Scientist: The surface in question is a helical face of a WXG100 family type VII secretion target from a Lachnospiraceae bacterium, dotted with serines and charged side chains. A nanobody covers it.

Target: MATKAGIEFNFRKAMNQADQIDNLANNLSNLSRSRFAGTMQGISASWKGDNASLYLGKGERLQGNMDGSASELHSIASDIRTVARRLYRAEMAALEIAMRREY

Starting binder: QVQLVESGGGLVQAGGSLRLSCAASGFTVSDRHTAWYRQAPGKEREWVAAISPNGGYIKYADSVKGRFTISRDNAKNTVYLQMNSLKPEDTAVYYCYVRRGQRYWGQGTQVTVSA

The two are predicted to dock like this:
């Protein structure tokens, strides 16, 4: 039988896991923007020619892929939260009905 | 079932503006992280912008920052992409995206920016 404390613990655990995924997404975005983009800009300023242009194009594509992956991690966190909220509401409603009958 | 329907694409001159719409059904747009992607001919689909549930997180690809704005209208269950100062490099098919257990894409809307 589910208890109020057990339902609340599972909900909090799921929400914390979603927060951790969002933190990973933010770390990936920060890596993409602060370190990788800065390195590519430095190369652009000091290295010229067709080969440099090719490498910079590949670097821009990689940066875009990292940002897209960060967005996907946020999407997963959002999905986890939606499921957790629905489960919490359903379990608490069932518990409320059972408690009323005891009273 | 999730459905996403994009609209608002078209042909526009460089420097012009377009507003894309993504009408959603099967979920509530304020409950989900939603995103715009684009794909130019012969290129991989690339992420453009995303908006979190309730608007707490909005992010843009560096190539579109300052020119594009993602937003939503909860009453119409619709996500928007306002595209200003358009460049020929923005020419692509634009896709709306959501994850609800699995990935869902709209059919896409063509944006063509002429010089």

Colleague: Numbering runs sequentially along each chain, and every swap is in the binder. The structures and binding effects, however believable, are computed rather than measured. Each step is compared with the reference, the best design so far.

Scientist: Binder Arg100, in CDR3, sits near target Arg86. Tell me plainly whether R100V is predicted to help or harm binding.

Colleague: It helps, and becomes the reference. Val100 only grazes target Asp79, but binder Arg32 and Arg99 now rest against that aspartate, while binder Asp31 loses a backbone hydrogen bond to target Ser78. The gain probably comes from ending the repulsion between two positive charges.

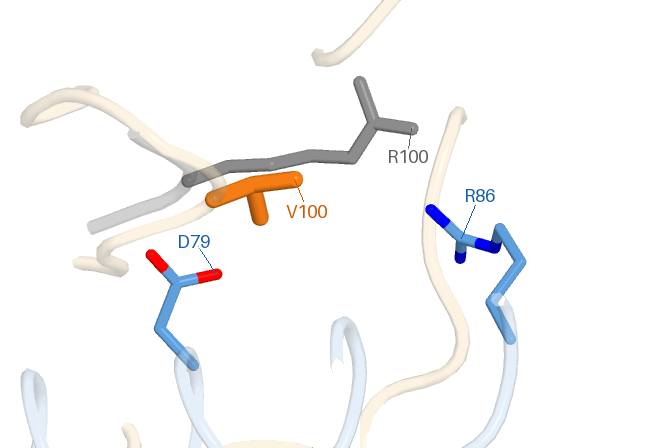
R100V, with the old side chain gray, the new one orange, and target Asp79 and Arg86 blue. These views use one predicted model apiece and draw its polar contacts as dashes; the text follows the consensus of the predictions, so the two can differ.

Scientist: Binder Asp31 hydrogen-bonds through its backbone to target Thr82, while binder Tyr57 and Tyr97 bond to target His74 and Glu72, respectively. How do D31E, Y57M and Y97R affect the favourability of binding?

Colleague: It is predicted to go down. Glu31 bonds to target Ser78 instead, Met57 touches His74 without a hydrogen bond, and Arg97 forms a salt bridge with Glu72. The new contacts may not repay the loss of two aromatic rings.

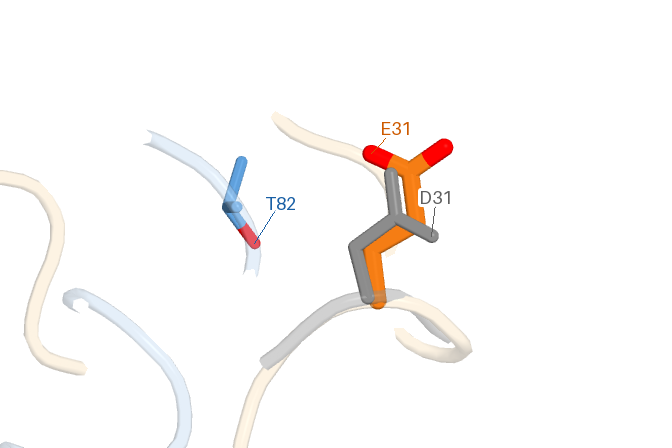
D31E beside target Thr82.

Scientist: Binder Arg32 pairs with target Asp79, and binder Tyr97 and Arg99 hold target Glu72. Are R32K, Y97N and R99W likely to be harmful?

Colleague: Yes, very harmful in the prediction. No reliable pose emerges, so I can only suspect that removing two partners of Glu72 matters.

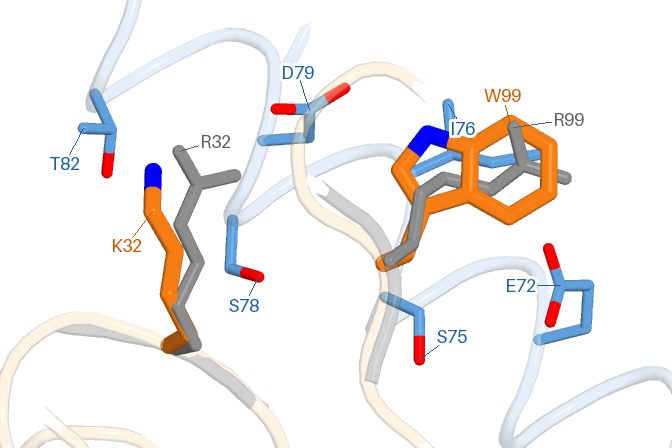
R99W and R32K laid onto the earlier pose, near target Glu72, Asp79 and Thr82.

Scientist: Binder Lys59 and Val100 brush target Ser29 and Asp79, and binder Arg99 bridges to target Glu72. Should K59F, R99K and V100P keep, gain or lose binding?

Colleague: They are expected to lose a great deal, leaving the binder's placement uncertain. Lysine may lack arginine's reach, or proline may distort CDR3.

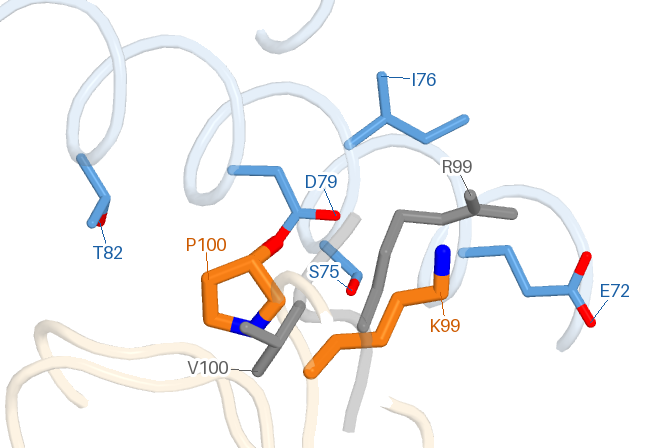
R99K and V100P near target Glu72, Ile76 and Asp79.

Scientist: Besides pairing with target Asp79, binder Arg32 in CDR1 lies against target Thr82 and near Arg86. Does R32Y help or harm predicted binding?

Colleague: Neither, really, so the reference stays. Tyr32 still covers Asp79 and Thr82. Losing the salt bridge and escaping repulsion from Arg86 may cancel out.

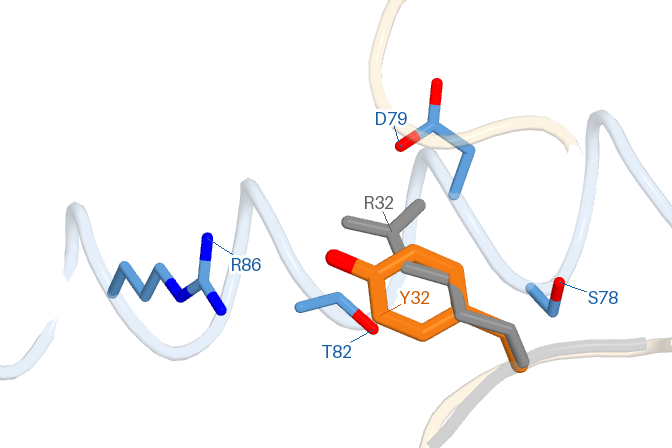
R32Y among target Asp79, Thr82 and Arg86.

Scientist: Binder Ala35 just reaches target Ser71, binder Tyr57 bonds to target His74, and binder Gly101 makes a backbone hydrogen bond to target Asp79. What do A35H, Y57L and G101K do to binding?

Colleague: Its computed favourability falls sharply, and there is no dependable pose. Enlarging two small residues could crowd the interface, though no single swap can be blamed.

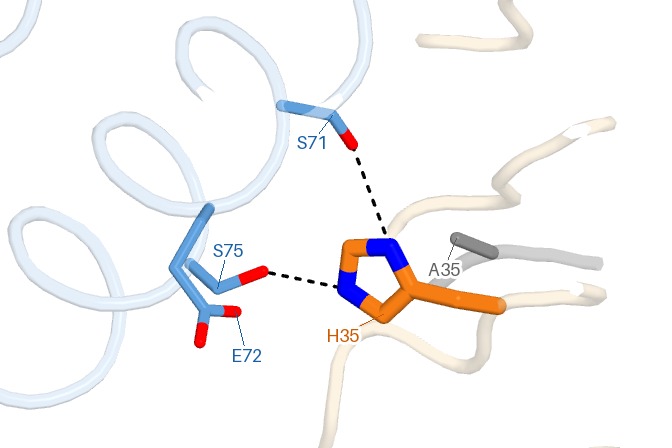
A35H facing target Ser71, Glu72 and Ser75.

Scientist: Binder Val29, in CDR1, has no lasting target contact. Is V29I likely to hurt?

Colleague: No, it is predicted to be neutral and isn't kept. Ile29 also stays off the target, presumably giving its extra carbon nothing to do there.

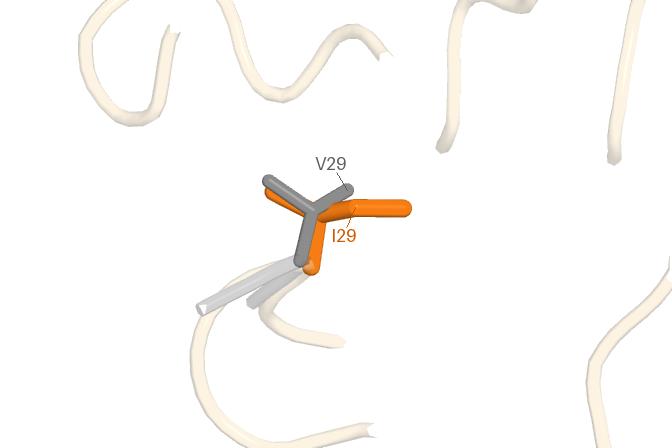
V29I, with no target residue close enough to draw.

Scientist: Binder Thr34 likewise makes no steady contact. Is T34M expected to keep, gain or lose binding?

Colleague: To keep it, leaving the reference unchanged. Met34 doesn't engage the target either, which probably explains the indifference.

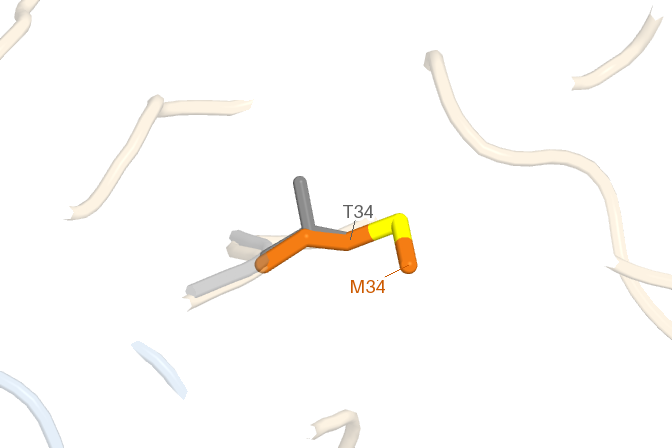
T34M, with no target residue within drawing range.

Scientist: Binder Arg32, Ala35 and Tyr57 meet target Asp79, Ser71 and His74, respectively. Do R32I, A35Q and Y57F help or harm?

Colleague: Neither, by prediction. Gln35 hydrogen-bonds to target Ser71, Glu72 and Ser75, but Ile32 gives up the salt bridge and Phe57 keeps only its packing against His74. Gains and losses may balance.

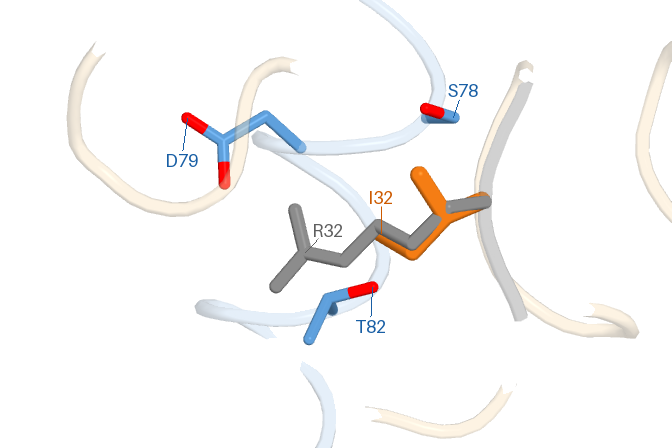
R32I near target Ser78, Asp79 and Thr82.

Scientist: Binder His33 bonds to target Ser71 and Ser78, binder Ala50 skims that same Ser71, and binder Tyr97 holds target Glu72. How does favourability respond to H33Y, A50N and Y97R?

Colleague: It is predicted to drop steeply, with no trustworthy pose. His33 nestles against target His74 and Ser75, so a larger ring might disrupt its hydrogen bonds, but the other swaps could contribute.

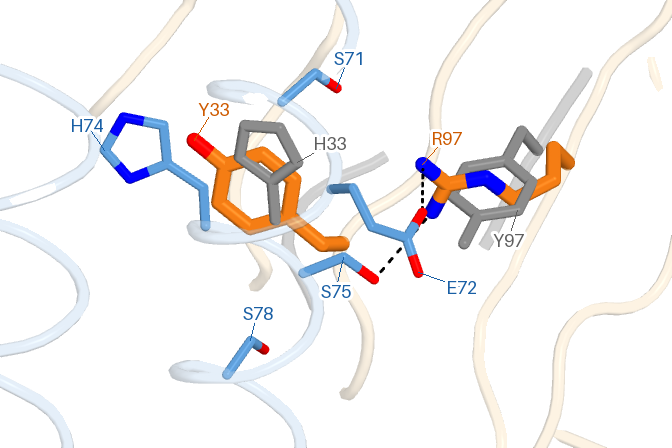
H33Y and Y97R near target Ser71, Glu72 and His74.

Scientist: Binder Tyr57, Tyr97 and Gly101 bond to target His74, Glu72 and Asp79, in that order. Are Y57L, Y97Q and G101D likely to damage binding?

Colleague: Yes, harm is predicted. Leu57 loses the hydrogen bond, Gln97 hardly reaches Glu72, and Asp101 keeps the backbone bond but puts a negative charge beside Asp79. Each plausibly costs something.

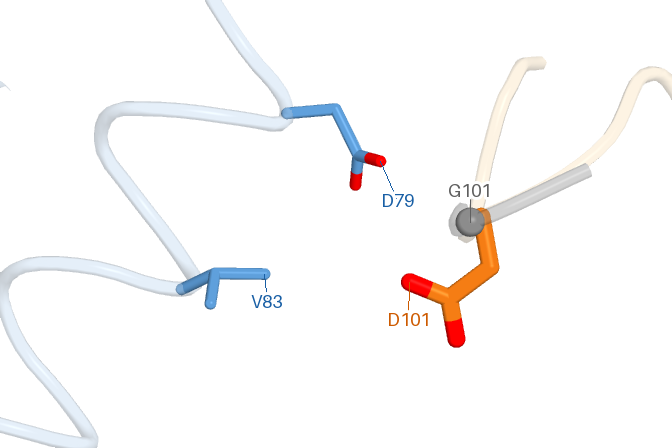
G101D beside target Asp79 and Val83.

Scientist: Binder Arg32 contacts target Asp79 and Thr82, while binder Thr34 and Gly56 have no regular target partner. Would R32Y, T34M and G56S keep, gain or lose binding?

Colleague: They are expected to keep it, and aren't adopted. Tyr32 lies against the same two residues, and the other swaps stay clear of the target, apparently adding nothing.

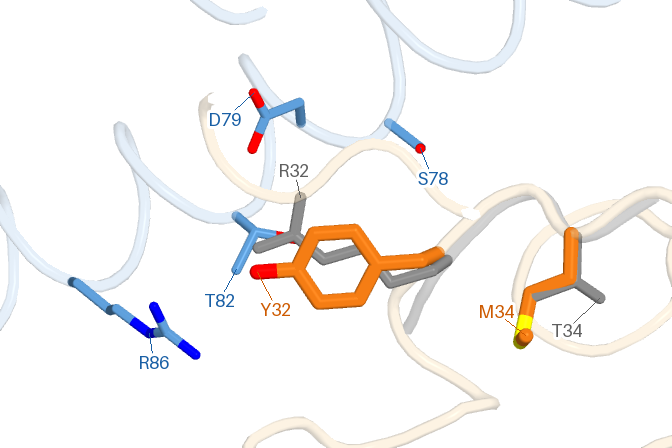
R32Y and T34M, with target Asp79, Thr82 and Arg86.

Scientist: Binder Gly101 meets target Asp79 through its backbone. Plainly, does G101N alone help or harm?

Colleague: It harms predicted binding. That bond survives, but binder Asp31 loses its bond to target Thr82. Since even an uncharged replacement costs something, the loop may need glycine's small size or backbone freedom.

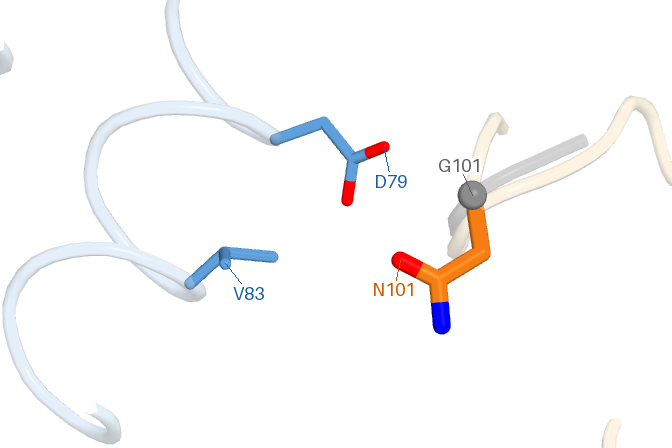
G101N beside target Asp79 and Val83.

Scientist: Binder Val29 and Ser30 make no steady contacts, and binder Arg32 lies over target Asp79 and Thr82. How do V29I, S30G and R32Y affect favourability?

Colleague: It is predicted to go up, and all three join the reference. Tyr32 keeps the packing, binder Asp31 settles against Thr82, and binder Pro53 stops packing against target Ser78. V29I and R32Y are each neutral alone, so glycine or the combination may reshape CDR1, but S30G isn't isolated.

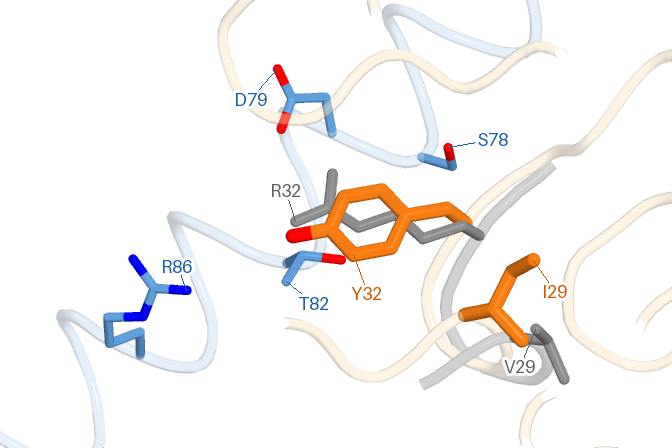
R32Y and V29I, with target Ser78, Asp79 and Thr82.

Scientist: Binder Asp31, Ala35 and Arg99 touch target Thr82, Ser71 and Glu72, respectively. Are D31N, A35F and R99H likely to be harmful?

Colleague: Yes, modelled binding worsens, and the binder sits differently. Asn31 meets target Arg33, Phe35 meets target His74, and His99 moves to target Asp19, Asp22 and Asn26. Added bulk and a lost salt bridge may undermine the original pose.

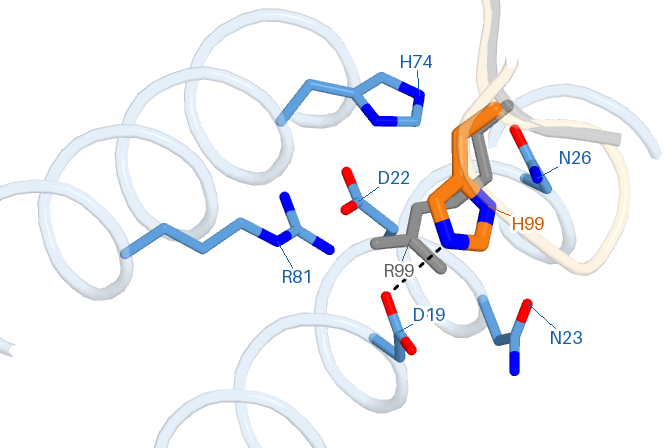
R99H near target Asp19, Asp22 and Asn26, with the old binder laid onto the variant's pose.

Scientist: Binder Ala35 makes only glancing contact with target Ser71. Should A35Q alone keep, gain or lose binding?

Colleague: It is expected to lose binding, despite new hydrogen bonds to target Ser71 and Glu72. The contacts don't explain this. Burying an amide may cost more than its bonds return, a cost perhaps offset in the earlier combination.

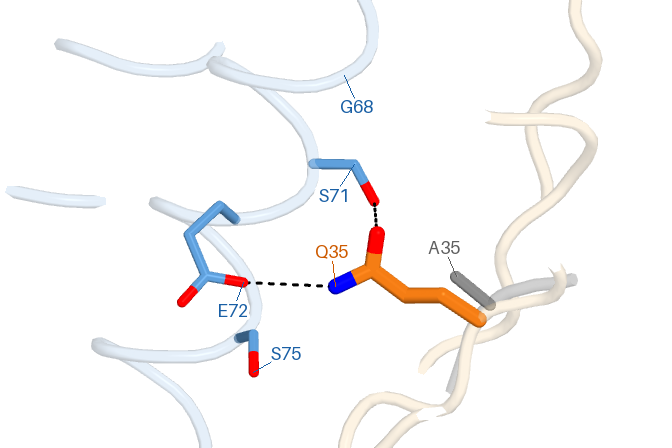
A35Q facing target Gly68, Ser71, Glu72 and Ser75.

Scientist: Binder Tyr32 covers target Asp79 and Thr82, while binder Tyr97 and Arg99 hold target Glu72. Do Y32H, Y97R and R99Q help or harm?

Colleague: They harm predicted binding severely, and no convincing pose remains. An arginine at binder position 97 seemingly cannot replace the one at 99, although Y32H clouds that reading.

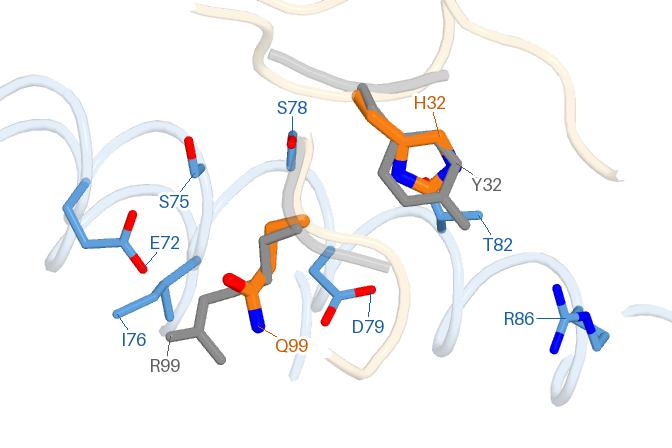
R99Q and Y32H laid onto the earlier pose, near target Glu72, Asp79 and Thr82.

Scientist: Binder Arg99 pairs with target Glu72 and stretches across target Ser75, Ile76 and Asp79. What does R99G alone do to favourability?

Colleague: It plunges in the prediction, with no clear pose. Glycine offers neither the charge nor the long packing surface, and both probably matter.

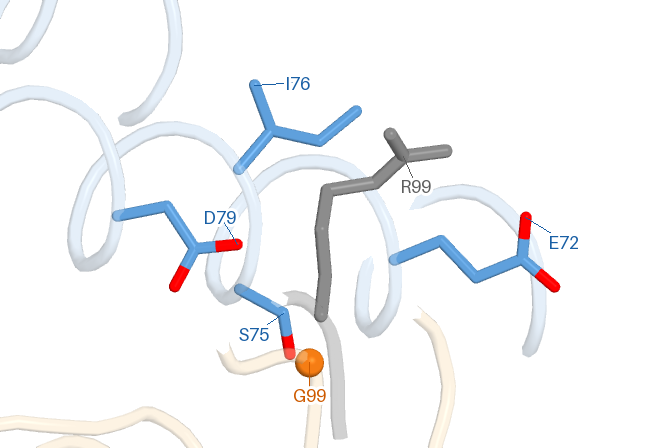
R99G near target Glu72, Ser75, Ile76 and Asp79.

Scientist: Which design comes out best?

Colleague: The one carrying V29I, S30G, R32Y and R100V. It is predicted to bind far better than the start, with moderate confidence in its interface.

Final binder: QVQLVESGGGLVQAGGSLRLSCAASGFTIGDYHTAWYRQAPGKEREWVAAISPNGGYIKYADSVKGRFTISRDNAKNTVYLQMNSLKPEDTAVYYCYVRVGQRYWGQGTQVTVSA

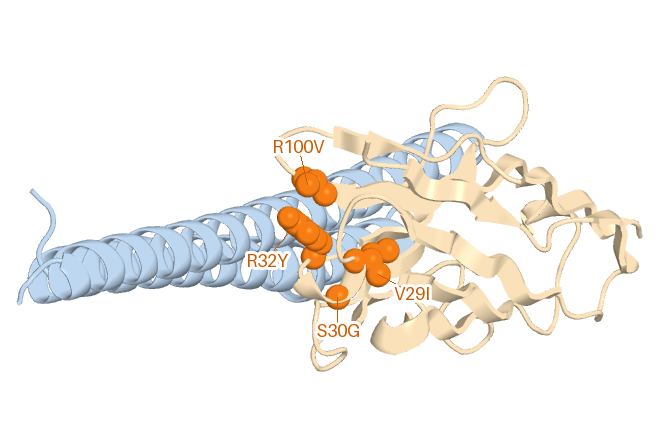
The final complex, with the target pale blue, the binder pale orange and the changed side chains as orange spheres.

Scientist: So what does this target want from a binder?

Colleague: The predictions favour arginine at binder position 99, supported by Tyr97 and Arg103, around the target's acidic Glu72. Every variant replacing Arg99 fares worse. Binder His33 and Trp47 supply rings that hydrogen-bond to target Ser71, binder Tyr57 covers target His74, and binder Asp62 pairs with target Arg33, though none of those four is changed alone.

They also favour uncharged valine over arginine at binder position 100, and Tyr32 together with Ile29 and Gly30. They argue for keeping binder Ala35 and Gly101 small, and against adding like charges near target Asp79 or Arg86 or enlarging a side chain merely to gain hydrogen bonds.